# A Nanobody Against Chloroflexota Cas2, Residue by Residue

The target is Cas2, a CRISPR-associated endoribonuclease from Chloroflexota; the chain shown may be one domain of it. Cas2 proteins are best known for working with Cas1 when CRISPR systems store new spacers.

Target: MVAGQFVVVAYDVPDDRRRERLHKALLNYGTPVQYSLFECLADEEELKRMKKQVQRIIKPRLDHVRYYYLCKACVKRIESTLGPEVAHEVEVLVV

The binder is a nanobody, numbered sequentially along the chain shown.

Starting binder: QVQLQESGGGLVQPGGSLRLSCAASGLTSDYQTMSWYRQAPGKERELVATTGFRGGSPQYADSVKGRFTISRDNAKNTVSLQMNSLKPEDTAVYYCNLFNVDDDDFEDYWGQGTQVTVSS

A model of the two together, with the target as the first chain:
Amino acid sequence: MVAGQFVVVAYDVPDDRRRERLHKALLNYGTPVQYSLFECLADEEELKRMKKQVQRIIKPRLDHVRYYYLCKACVKRIESTLGPEVAHEVEVLVV
Amino acid sequence: QVQLQESGGGLVQPGGSLRLSCAASGLTSDYQTMSWYRQAPGKERELVATTGFRGGSPQYADSVKGRFTISRDNAKNTVSLQMNSLKPEDTAVYYCNLFNVDDDDFEDYWGQGTQVTVSS
Repeated sequence: MVAGQFVVVAYDVPDDRRRERLHKALLNYGTPVQYSLFECLADEEELKRMKKQVQRIIKPRLDHVRYYYLCKACVKRIESTLGPEVAHEVEVLVV
Repeated sequence: QVQLQESGGGLVQPGGSLRLSCAASGLTSDYQTMSWYRQAPGKERELVATTGFRGGSPQYADSVKGRFTISRDNAKNTVSLQMNSLKPEDTAVYYCNLFNVDDDDFEDYWGQGTQVTVSS
């Protein structure tokens, strides 16, 4: 059973080291669909954890992160020129 | 403390295959990203492949896409790198990396490296 909220995470992090660390952290919550853009599926507790980790990595004066929360109807309407690849909780195992 | 042990390196001919493995011990949480890096002589270390614990799609350097496959066994805390169609330019020391994103342990950990040599 999959429970979660679909969240698009977009970031602008100029520093290479911080950007690499941010990318690595977000891989635990979603799929990078373009440079500096993740599509995440996470329940409320996971989202709180994700945001906390993001905050520890970025420097607020230099870095920019946006969270777009999408409802289920909006997720169904996502389109891509390469075909929609929407993040799913298919083979993810939380331990 | 977190420790990483790589294995599976060796000498192989061009076009051959190798499978690298990295076992992690000392983990205190499930929130970590595991990656393979490589460093050829005289060059900077580069990211080869990376994968997260949950929901993560594997990501690859352009130079290895379609030839290398990263996989992760969370029950064994092991990450593997299947390397096919090997080329001489893949010759390098391959390092396992674990980026721990736990509140109490927010650090990168590195293995000792395993040598991969692709030569005829």

The site spans two target helices, with contacts from Glu20 to Tyr29 and from Glu46 to Ile57, plus the strand residues Gly30 to Pro32. It is rich in arginine and lysine, with acidic Glu20 and Glu46 and nonpolar Leu27 and Ile57 among them. Every structure and ranking here is computed by a structure prediction model, not measured in a laboratory. Each candidate is compared with the reference, the best-ranked design so far.

## CDR2 edge and CDR3 loop

Problem: A candidate carries p.Ser57Asn in CDR2 and p.Asp105Gly in CDR3. In the reference, Ser57 hydrogen-bonds to and packs against the target's Thr31, while Asp105 has no steady contact. How does the candidate compare?

Solution: It ranks better and becomes the reference. Asn57 keeps the Thr31 contacts and adds hydrogen bonds to the backbone of target Leu27 and Gly30. A longer polar side chain probably suits this exposed strand edge. Gly105 only grazes target Arg56, and binder Asp103 loses its salt bridge with Lys52, so the share owed to each edit is unknown.

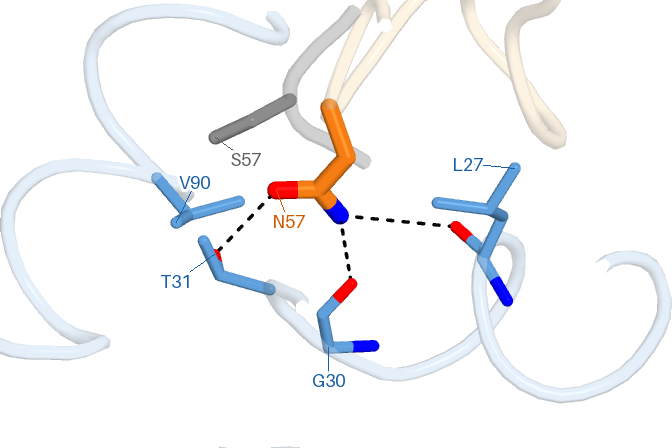
The p.Ser57Asn edit, with the old side chain in gray, the new one in orange and target residues Leu27, Gly30, Thr31 and Val90 in blue. In every panel, a dashed line is a polar contact in that particular model; the discussion ignores those that don't recur across predictions.

Problem: Two CDR3 aromatics become acids: p.Phe99Glu and p.Phe106Asp. Phe99 packs on target Arg21, Lys24, Ala25 and Ile57; Phe106 covers Arg21, Arg56 and Ile57. Can acids replace them beside so many basic residues?

Solution: The candidate ranks far worse, and the reference stays. The model no longer settles on a confident pose, so there are no new contacts to read. Opposite charge is evidently not enough here; the likely loss is the nonpolar surface of the two rings.

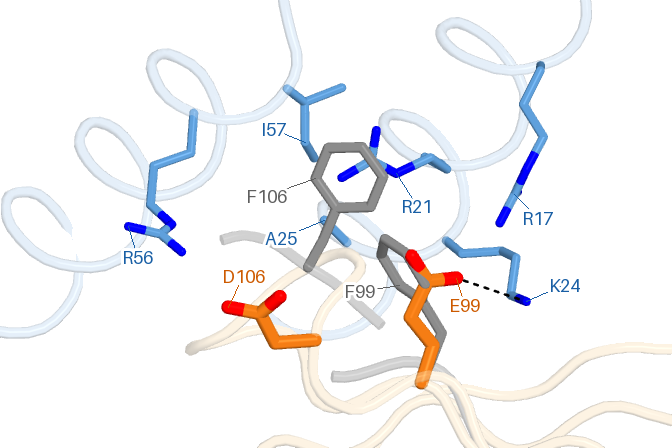
The p.Phe99Glu and p.Phe106Asp edits, with target residues Arg17, Arg21, Lys24, Ala25, Arg56 and Ile57.

Problem: The next candidate combines p.Gln32Asn in CDR1, p.Gly52Ser in CDR2 and p.Phe106Tyr in CDR3. Gln32 lightly touches target Asn28, Gly52 lightly touches Leu27 and Asn28, and Phe106 packs on Arg21, Arg56 and Ile57. What happens to the ranking?

Solution: The modelled interface improves, and this candidate is the new reference. Ser52 packs on Leu27 and Asn28 and hydrogen-bonds to the backbone of Leu27, while the backbone of Asn32 bonds to Asn28. Tyr106 keeps the packing of Phe106. The added polar contacts may help, but the three edits are not separated.

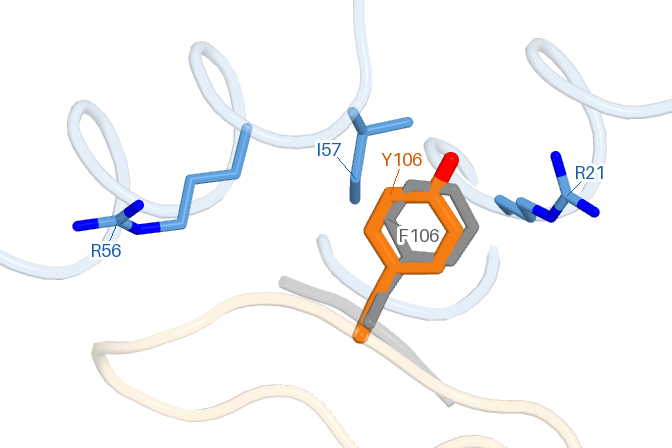
The p.Phe106Tyr edit, with target residues Arg21, Arg56 and Ile57.

## Positions 53, 106 and 108

Problem: A candidate has p.Phe53Met in CDR2 and p.Asp108Ala in CDR3. Phe53 offers a backbone hydrogen bond to target Asn28; Asp108 forms salt bridges with Arg21 and Lys24. What follows?

Solution: Computed binding goes down sharply, and the reference is kept. The pose is different, and neither Met53 nor Ala108 has a steady target contact. Alanine carries no charge to pair with the basic residues, a plausible cause, although Met53 could contribute.

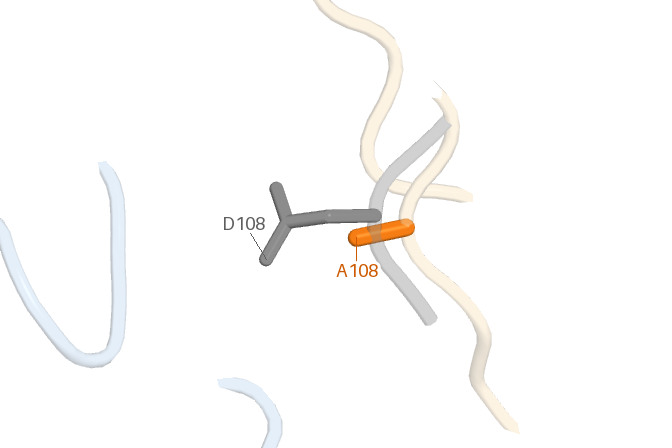
The p.Asp108Ala edit, with the old binder laid onto the new pose and no target residue close enough to be drawn.

Problem: Now p.Phe53Leu is paired with p.Tyr106Leu. Phe53 again makes its backbone bond to Asn28, and Tyr106 packs on target Arg21, Arg56 and Ile57. Does leucine serve at both places?

Solution: The candidate ranks better and takes over as the reference. Leu106 packs on the same three residues, as a nonpolar side chain plausibly can without a ring. Leu53 has no steady contact. Binder Val101 gains a backbone bond to Gln53, but other contacts disappear, so the source of the gain is unclear.

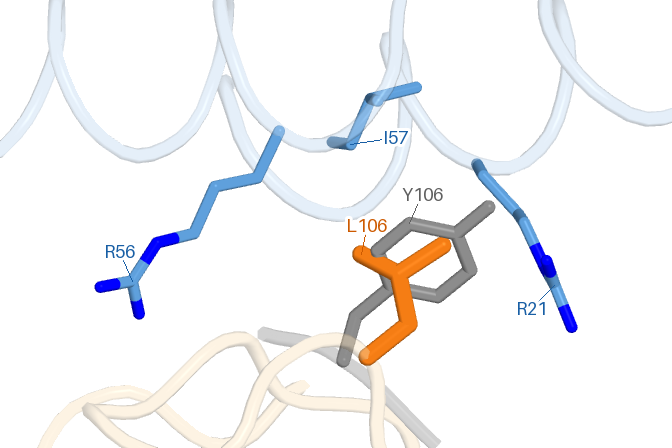
The p.Tyr106Leu edit, with target residues Arg21, Arg56 and Ile57.

## The Glu46 contact and neighboring loops

Problem: Two CDR2 edits come together, p.Thr50Ile and p.Arg54Ser. Thr50 packs on target Leu27, and Arg54 forms a salt bridge with Glu46. Is the pair tolerated?

Solution: It is strongly disfavored by the calculation, and the reference holds. Ile50 packs on Lys24 as well as Leu27, yet the pose shifts, and Ser54 merely packs on Asn28. Serine has no charge to offer Glu46, which probably matters, though Ile50 is not cleared.

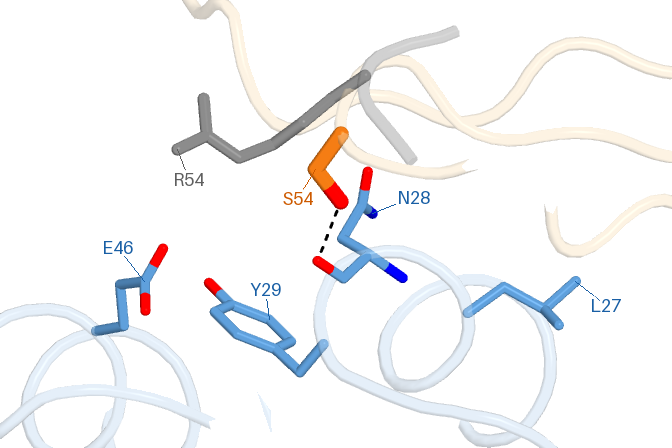
The p.Arg54Ser edit, with target residues Leu27, Asn28, Tyr29 and Glu46.

Problem: Consider p.Asn57Thr with p.Leu106Phe. Asn57 hydrogen-bonds to target Thr31 and the backbone of Gly30; Leu106 packs on Arg21, Arg56 and Ile57. Which way does the ranking move?

Solution: It barely moves, and the reference stays. Thr57 bonds to target Glu91 instead, and Phe106 keeps all three packing partners. Both old roles are filled by side chains of similar character, which may be why little changes.

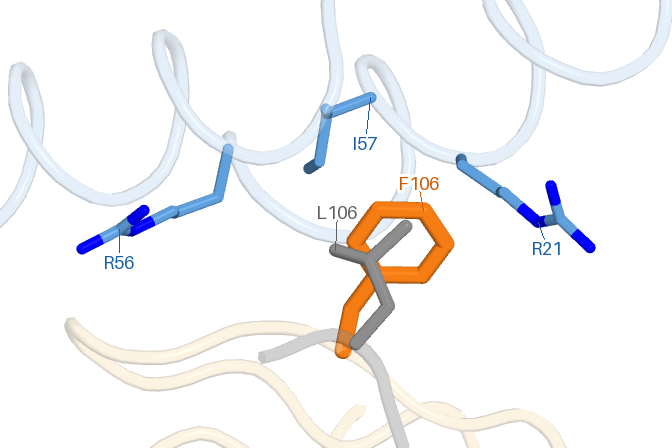
The p.Leu106Phe edit, with target residues Arg21, Arg56 and Ile57.

Problem: A triple candidate has p.Tyr31Pro, p.Leu106Phe and p.Asp108Arg. Tyr31 packs on target Asn28, Tyr29 and Arg49 and hydrogen-bonds to Arg49; Leu106 packs as before; Asp108 pairs with Arg21. What becomes of the interface?

Solution: It deteriorates badly in the model, with no confident pose, and the reference is unchanged. Arg108 would put positive charge where the target is already basic, a likely problem. Pro31 also removes an aromatic side chain, so the blame cannot be divided.

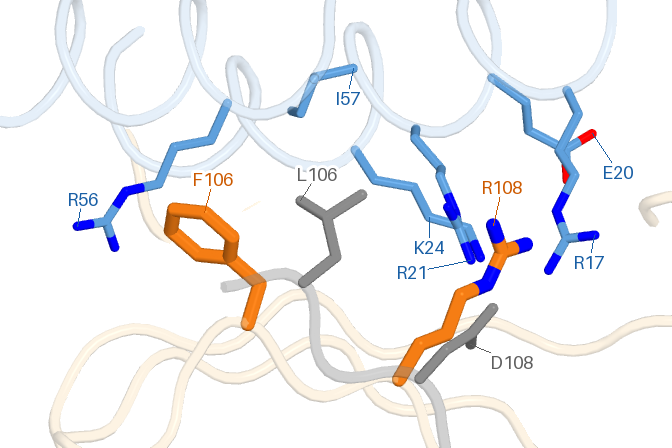
The p.Leu106Phe and p.Asp108Arg edits, with the variant laid onto the earlier design's pose beside target residues Arg17, Glu20, Arg21, Lys24, Arg56 and Ile57.

Problem: Here p.Arg54Gln joins p.Pro58Leu. Arg54 holds its salt bridge with target Glu46, while Pro58 has no steady contact. Can a neutral polar residue stand in for arginine?

Solution: The candidate ranks worse, so the reference remains. Gln54 packs on Asn28 and makes a backbone bond to it, but the pairing with Glu46 is gone. That lost charge is the likelier reason, since Leu58 also touches nothing steadily.

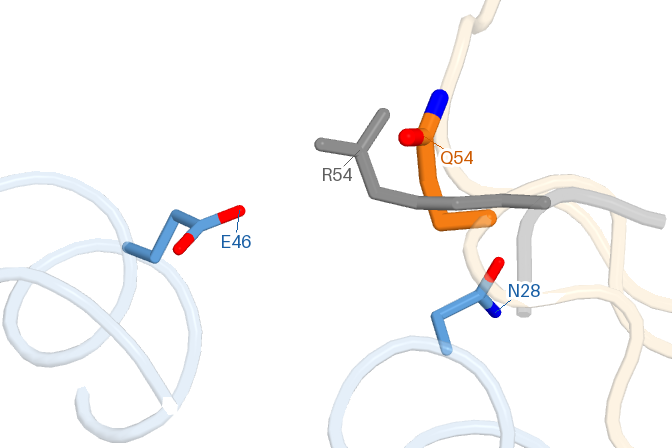
The p.Arg54Gln edit, with target residues Asn28 and Glu46.

## CDR1 and its CDR3 neighbors

Problem: Two lightly placed residues change: p.Ser35Thr in CDR1 and p.Asp104Ala in CDR3. Ser35 grazes target Lys24, and Asp104 grazes Arg56. Do such edits register?

Solution: Hardly; the candidate ranks level, and the reference is kept. Thr35 now packs on Lys24, while Ala104 has no steady contact. Both edits are small and start from weak contacts, which fits the result.

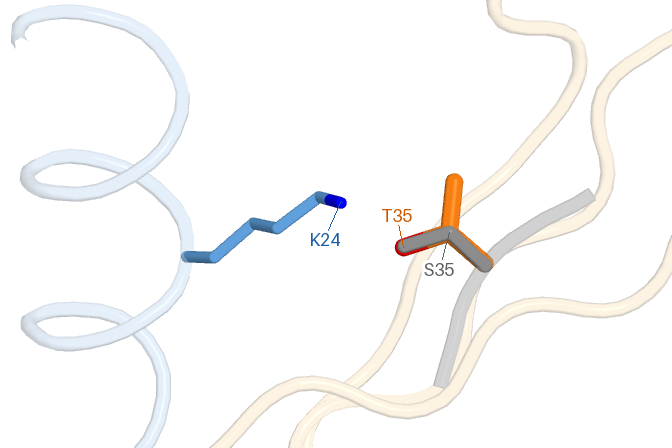
The p.Ser35Thr edit, with target residue Lys24.

Problem: This candidate carries p.Asp30Ser, p.Tyr31Phe and p.Leu106Tyr. Asp30 has no steady contact, Tyr31 packs on target Asn28, Tyr29 and Arg49 with a hydrogen bond to Arg49, and Leu106 packs on Arg21, Arg56 and Ile57. What is the net effect?

Solution: Computed binding stays about where it was, and so does the reference. Phe31 retains the packing but not the hydrogen bond; Tyr106 retains its packing and gains a bond to Arg21. Ser30 only brushes Asn28. Preserved aromatic packing at 31 may explain the tolerance.

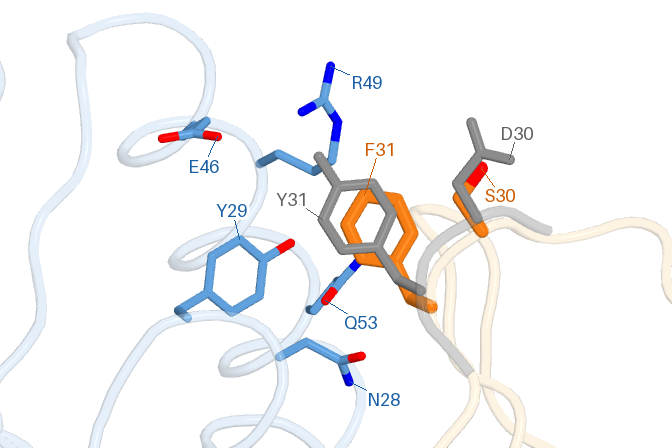
The p.Tyr31Phe and p.Asp30Ser edits, with target residues Asn28, Tyr29, Glu46, Arg49 and Gln53.

Problem: Next come p.Pro58Val and p.Leu106Arg. Pro58 has no steady contact; Leu106 packs on target Arg21, Arg56 and Ile57. Does a long charged side chain work at 106?

Solution: The candidate ranks far worse, leaving the reference in place. Arg106 has no steady target contact. Its positive charge likely sits poorly beside Arg21 and Arg56, though Val58 is not ruled out as a contributor.

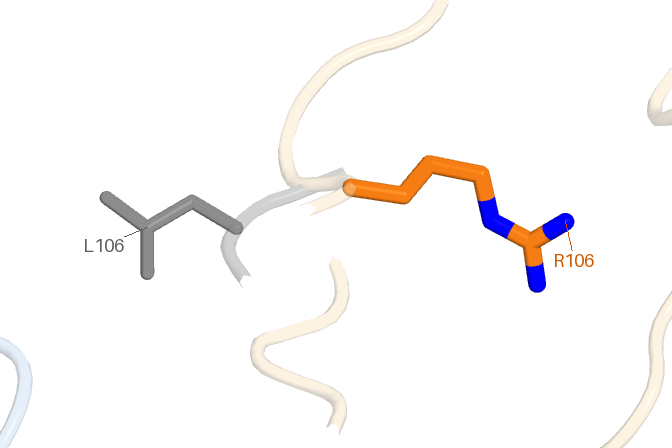
The p.Leu106Arg edit, with the old binder laid onto the new pose and no target residue close enough to be drawn.

Problem: Take p.Asp30Ser and p.Tyr31Phe without any change at 106. The starting contacts are those already described for these two residues. Is the hydrogen bond from Tyr31 to target Arg49 essential?

Solution: Apparently not: the ranking is essentially unchanged, and the reference stands. Phe31 still packs on Asn28, Tyr29 and Arg49, and Ser30 has no steady contact. The ring seems to matter more than the hydroxyl.

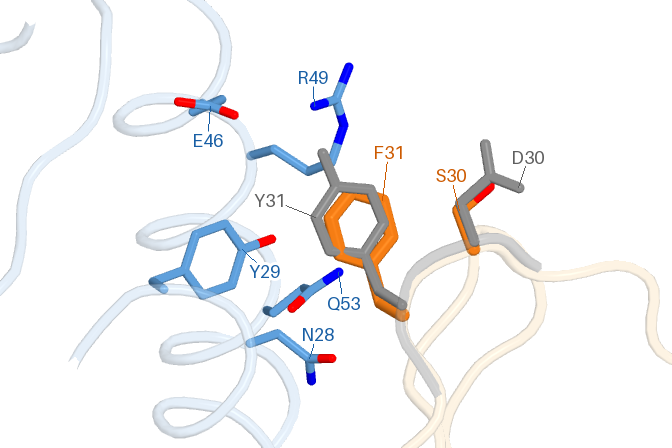
The p.Tyr31Phe and p.Asp30Ser edits, with target residues Asn28, Tyr29, Glu46, Arg49 and Gln53.

Problem: Three edits meet in p.Ser35Ala, p.Arg54Tyr and p.Pro58Glu. Ser35 grazes target Lys24, Arg54 pairs with Glu46, and Pro58 lacks a steady contact. Could an aromatic replace Arg54?

Solution: The modelled interface deteriorates greatly, and the reference is retained. None of the three new residues has a steady target contact. Tyrosine cannot supply the positive charge that faces Glu46, a probable factor, but the other edits travel with it.

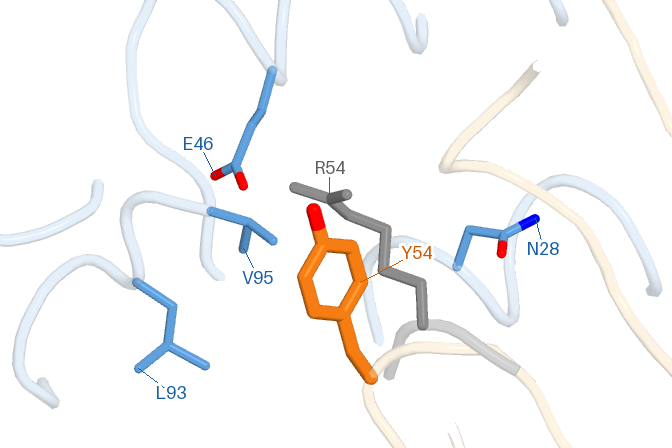
The p.Arg54Tyr edit, with target residues Asn28, Glu46, Leu93 and Val95.

## The CDR3 core and the Tyr31 patch

Problem: Another triple has p.Ser35Gly, p.Val101Tyr and p.Asp103Gln. Val101 packs on target Gln53, Arg56 and Ile57 and makes a backbone bond to Gln53; Ser35 and Asp103 are lightly placed. Does a larger residue at 101 help?

Solution: This candidate is heavily disfavored by the calculation; the reference stays. Tyr101 does reach Arg49, Lys52, Gln53 and Arg56, with a hydrogen bond to Arg56, but the pose shifts and Leu106 no longer packs on Arg21. Tyrosine's size may displace the loop, although Gly35 and Gln103 could share in it.

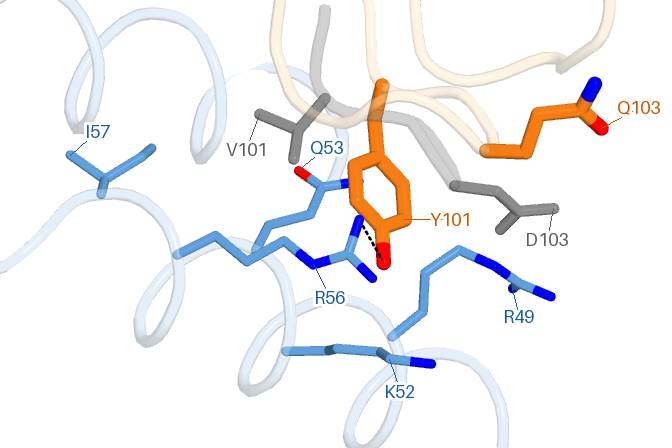
The p.Val101Tyr and p.Asp103Gln edits, with target residues Arg49, Lys52, Gln53, Arg56 and Ile57.

Problem: Now p.Ser35Thr accompanies p.Phe99Tyr. Ser35 grazes target Lys24, and Phe99 packs on Arg21, Lys24 and Ile57. What does one added hydroxyl on the ring do?

Solution: The candidate ranks worse, and the reference is kept. Tyr99 packs on Arg21, Lys24 and Ala25 but not Ile57; Thr35 still only grazes Lys24. The more polar ring may suit the nonpolar part of this pocket less well, and Thr35 was tolerated in an earlier pairing.

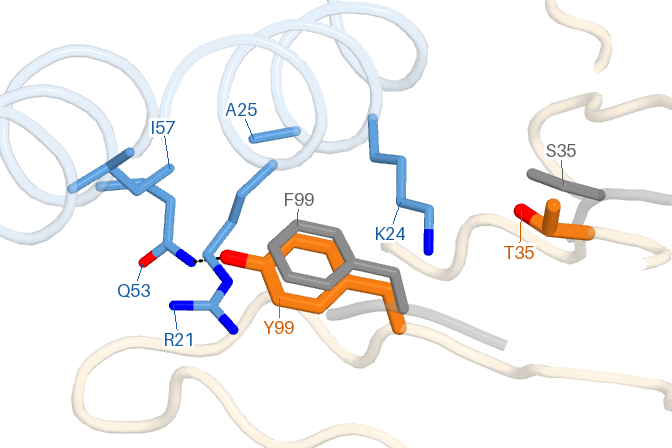
The p.Phe99Tyr and p.Ser35Thr edits, with target residues Arg21, Lys24, Ala25, Gln53 and Ile57.

Problem: The edits are p.Tyr31His and p.Asp102Tyr. Tyr31 has its packing and its bond to target Arg49; Asp102 makes a backbone hydrogen bond to Arg56. Does histidine keep the CDR1 contact?

Solution: It does, even adding a hydrogen bond to Glu46, yet the candidate ranks worse and the reference remains. Tyr102 only skims Arg56, without the backbone bond. That loss may count, but the contacts do not settle which edit is responsible.

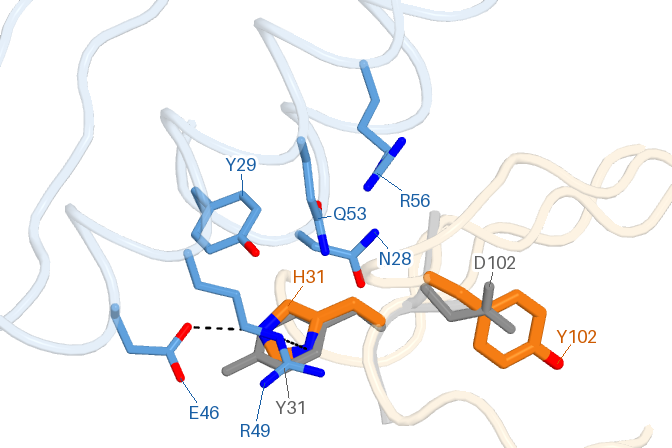
The p.Tyr31His and p.Asp102Tyr edits, with target residues Asn28, Tyr29, Glu46, Arg49, Gln53 and Arg56.

Problem: Finally, p.Phe99Pro and p.Val101Lys alter two packing residues. Phe99 covers target Arg21, Lys24 and Ile57; Val101 packs on Gln53, Arg56 and Ile57 and makes its backbone bond to Gln53. Does the interface hold?

Solution: Computed binding goes down a long way, with no confident pose, so the reference is final. Proline lacks the aromatic ring, and lysine brings positive charge near Arg56; either could plausibly hurt.

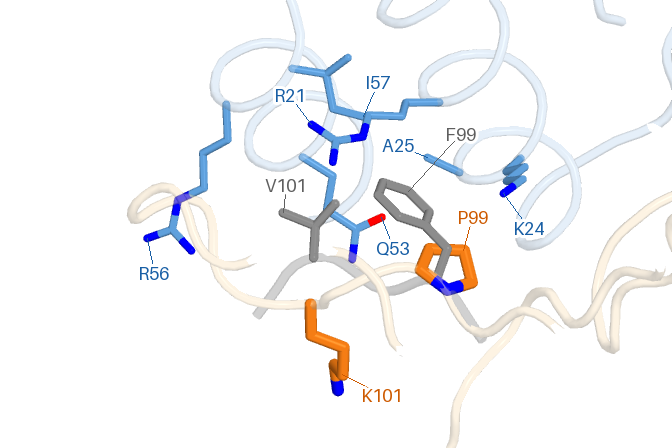
The p.Val101Lys and p.Phe99Pro edits, with the variant laid onto the earlier design's pose beside target residues Arg21, Lys24, Ala25, Gln53, Arg56 and Ile57.

## The whole interface

The overall best is the candidate that introduced Leu53 and Leu106. It also carries Asn32, Ser52, Asn57 and Gly105, and it ranks far better than the starting binder, with moderate confidence in its predicted interface.

Final binder: QVQLQESGGGLVQPGGSLRLSCAASGLTSDYNTMSWYRQAPGKERELVATTSLRGGNPQYADSVKGRFTISRDNAKNTVSLQMNSLKPEDTAVYYCNLFNVDDDGLEDYWGQGTQVTVSS

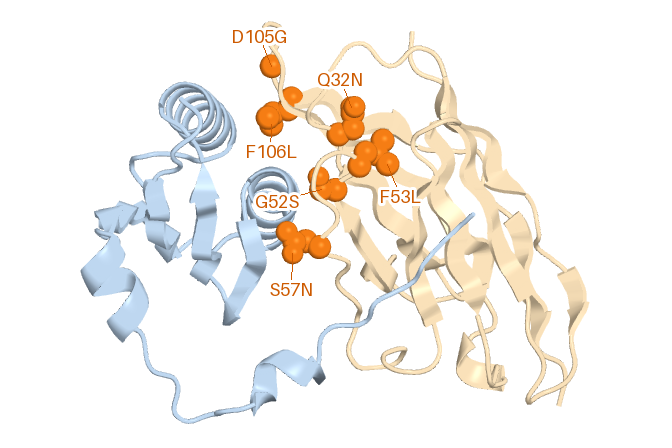
The whole final complex, with the target in pale blue, the binder in pale orange and the side chains that differ from the start as orange spheres.

## What this target wants from a binder

The predictions favor a nonpolar CDR3 center set among the target's basic residues. Position 106 accepts Phe, Tyr or Leu, all packing on Arg21, Arg56 and Ile57; candidates with Asp or Arg there fall far behind. Phe99 is best left alone, since Glu, Tyr and Pro all appear in lower-ranked candidates, and Val101 likewise outlasts Tyr and Lys. Each of those results includes other edits.

Charge matters at the edges. Arg54 faces target Glu46, and candidates with Ser, Gln or Tyr there all rank lower. An acid at 108 suits Arg21 and Lys24; Ala and Arg each accompany a large drop. At 31, an aromatic ring seems to suffice, as Phe ranks level with Tyr, while His and Pro appear only in weaker combinations.

Small polar residues fit at 52 and 57, beside Leu27, Asn28 and the Gly30 to Thr31 strand, though their separate worth is untested. Tyr37, Thr33 and Asn97 all contact Lys24 but were never varied, so their importance remains an open question. The predictions advise against adding positive charge near Arg21 and Arg56, or trading packing side chains for charged ones.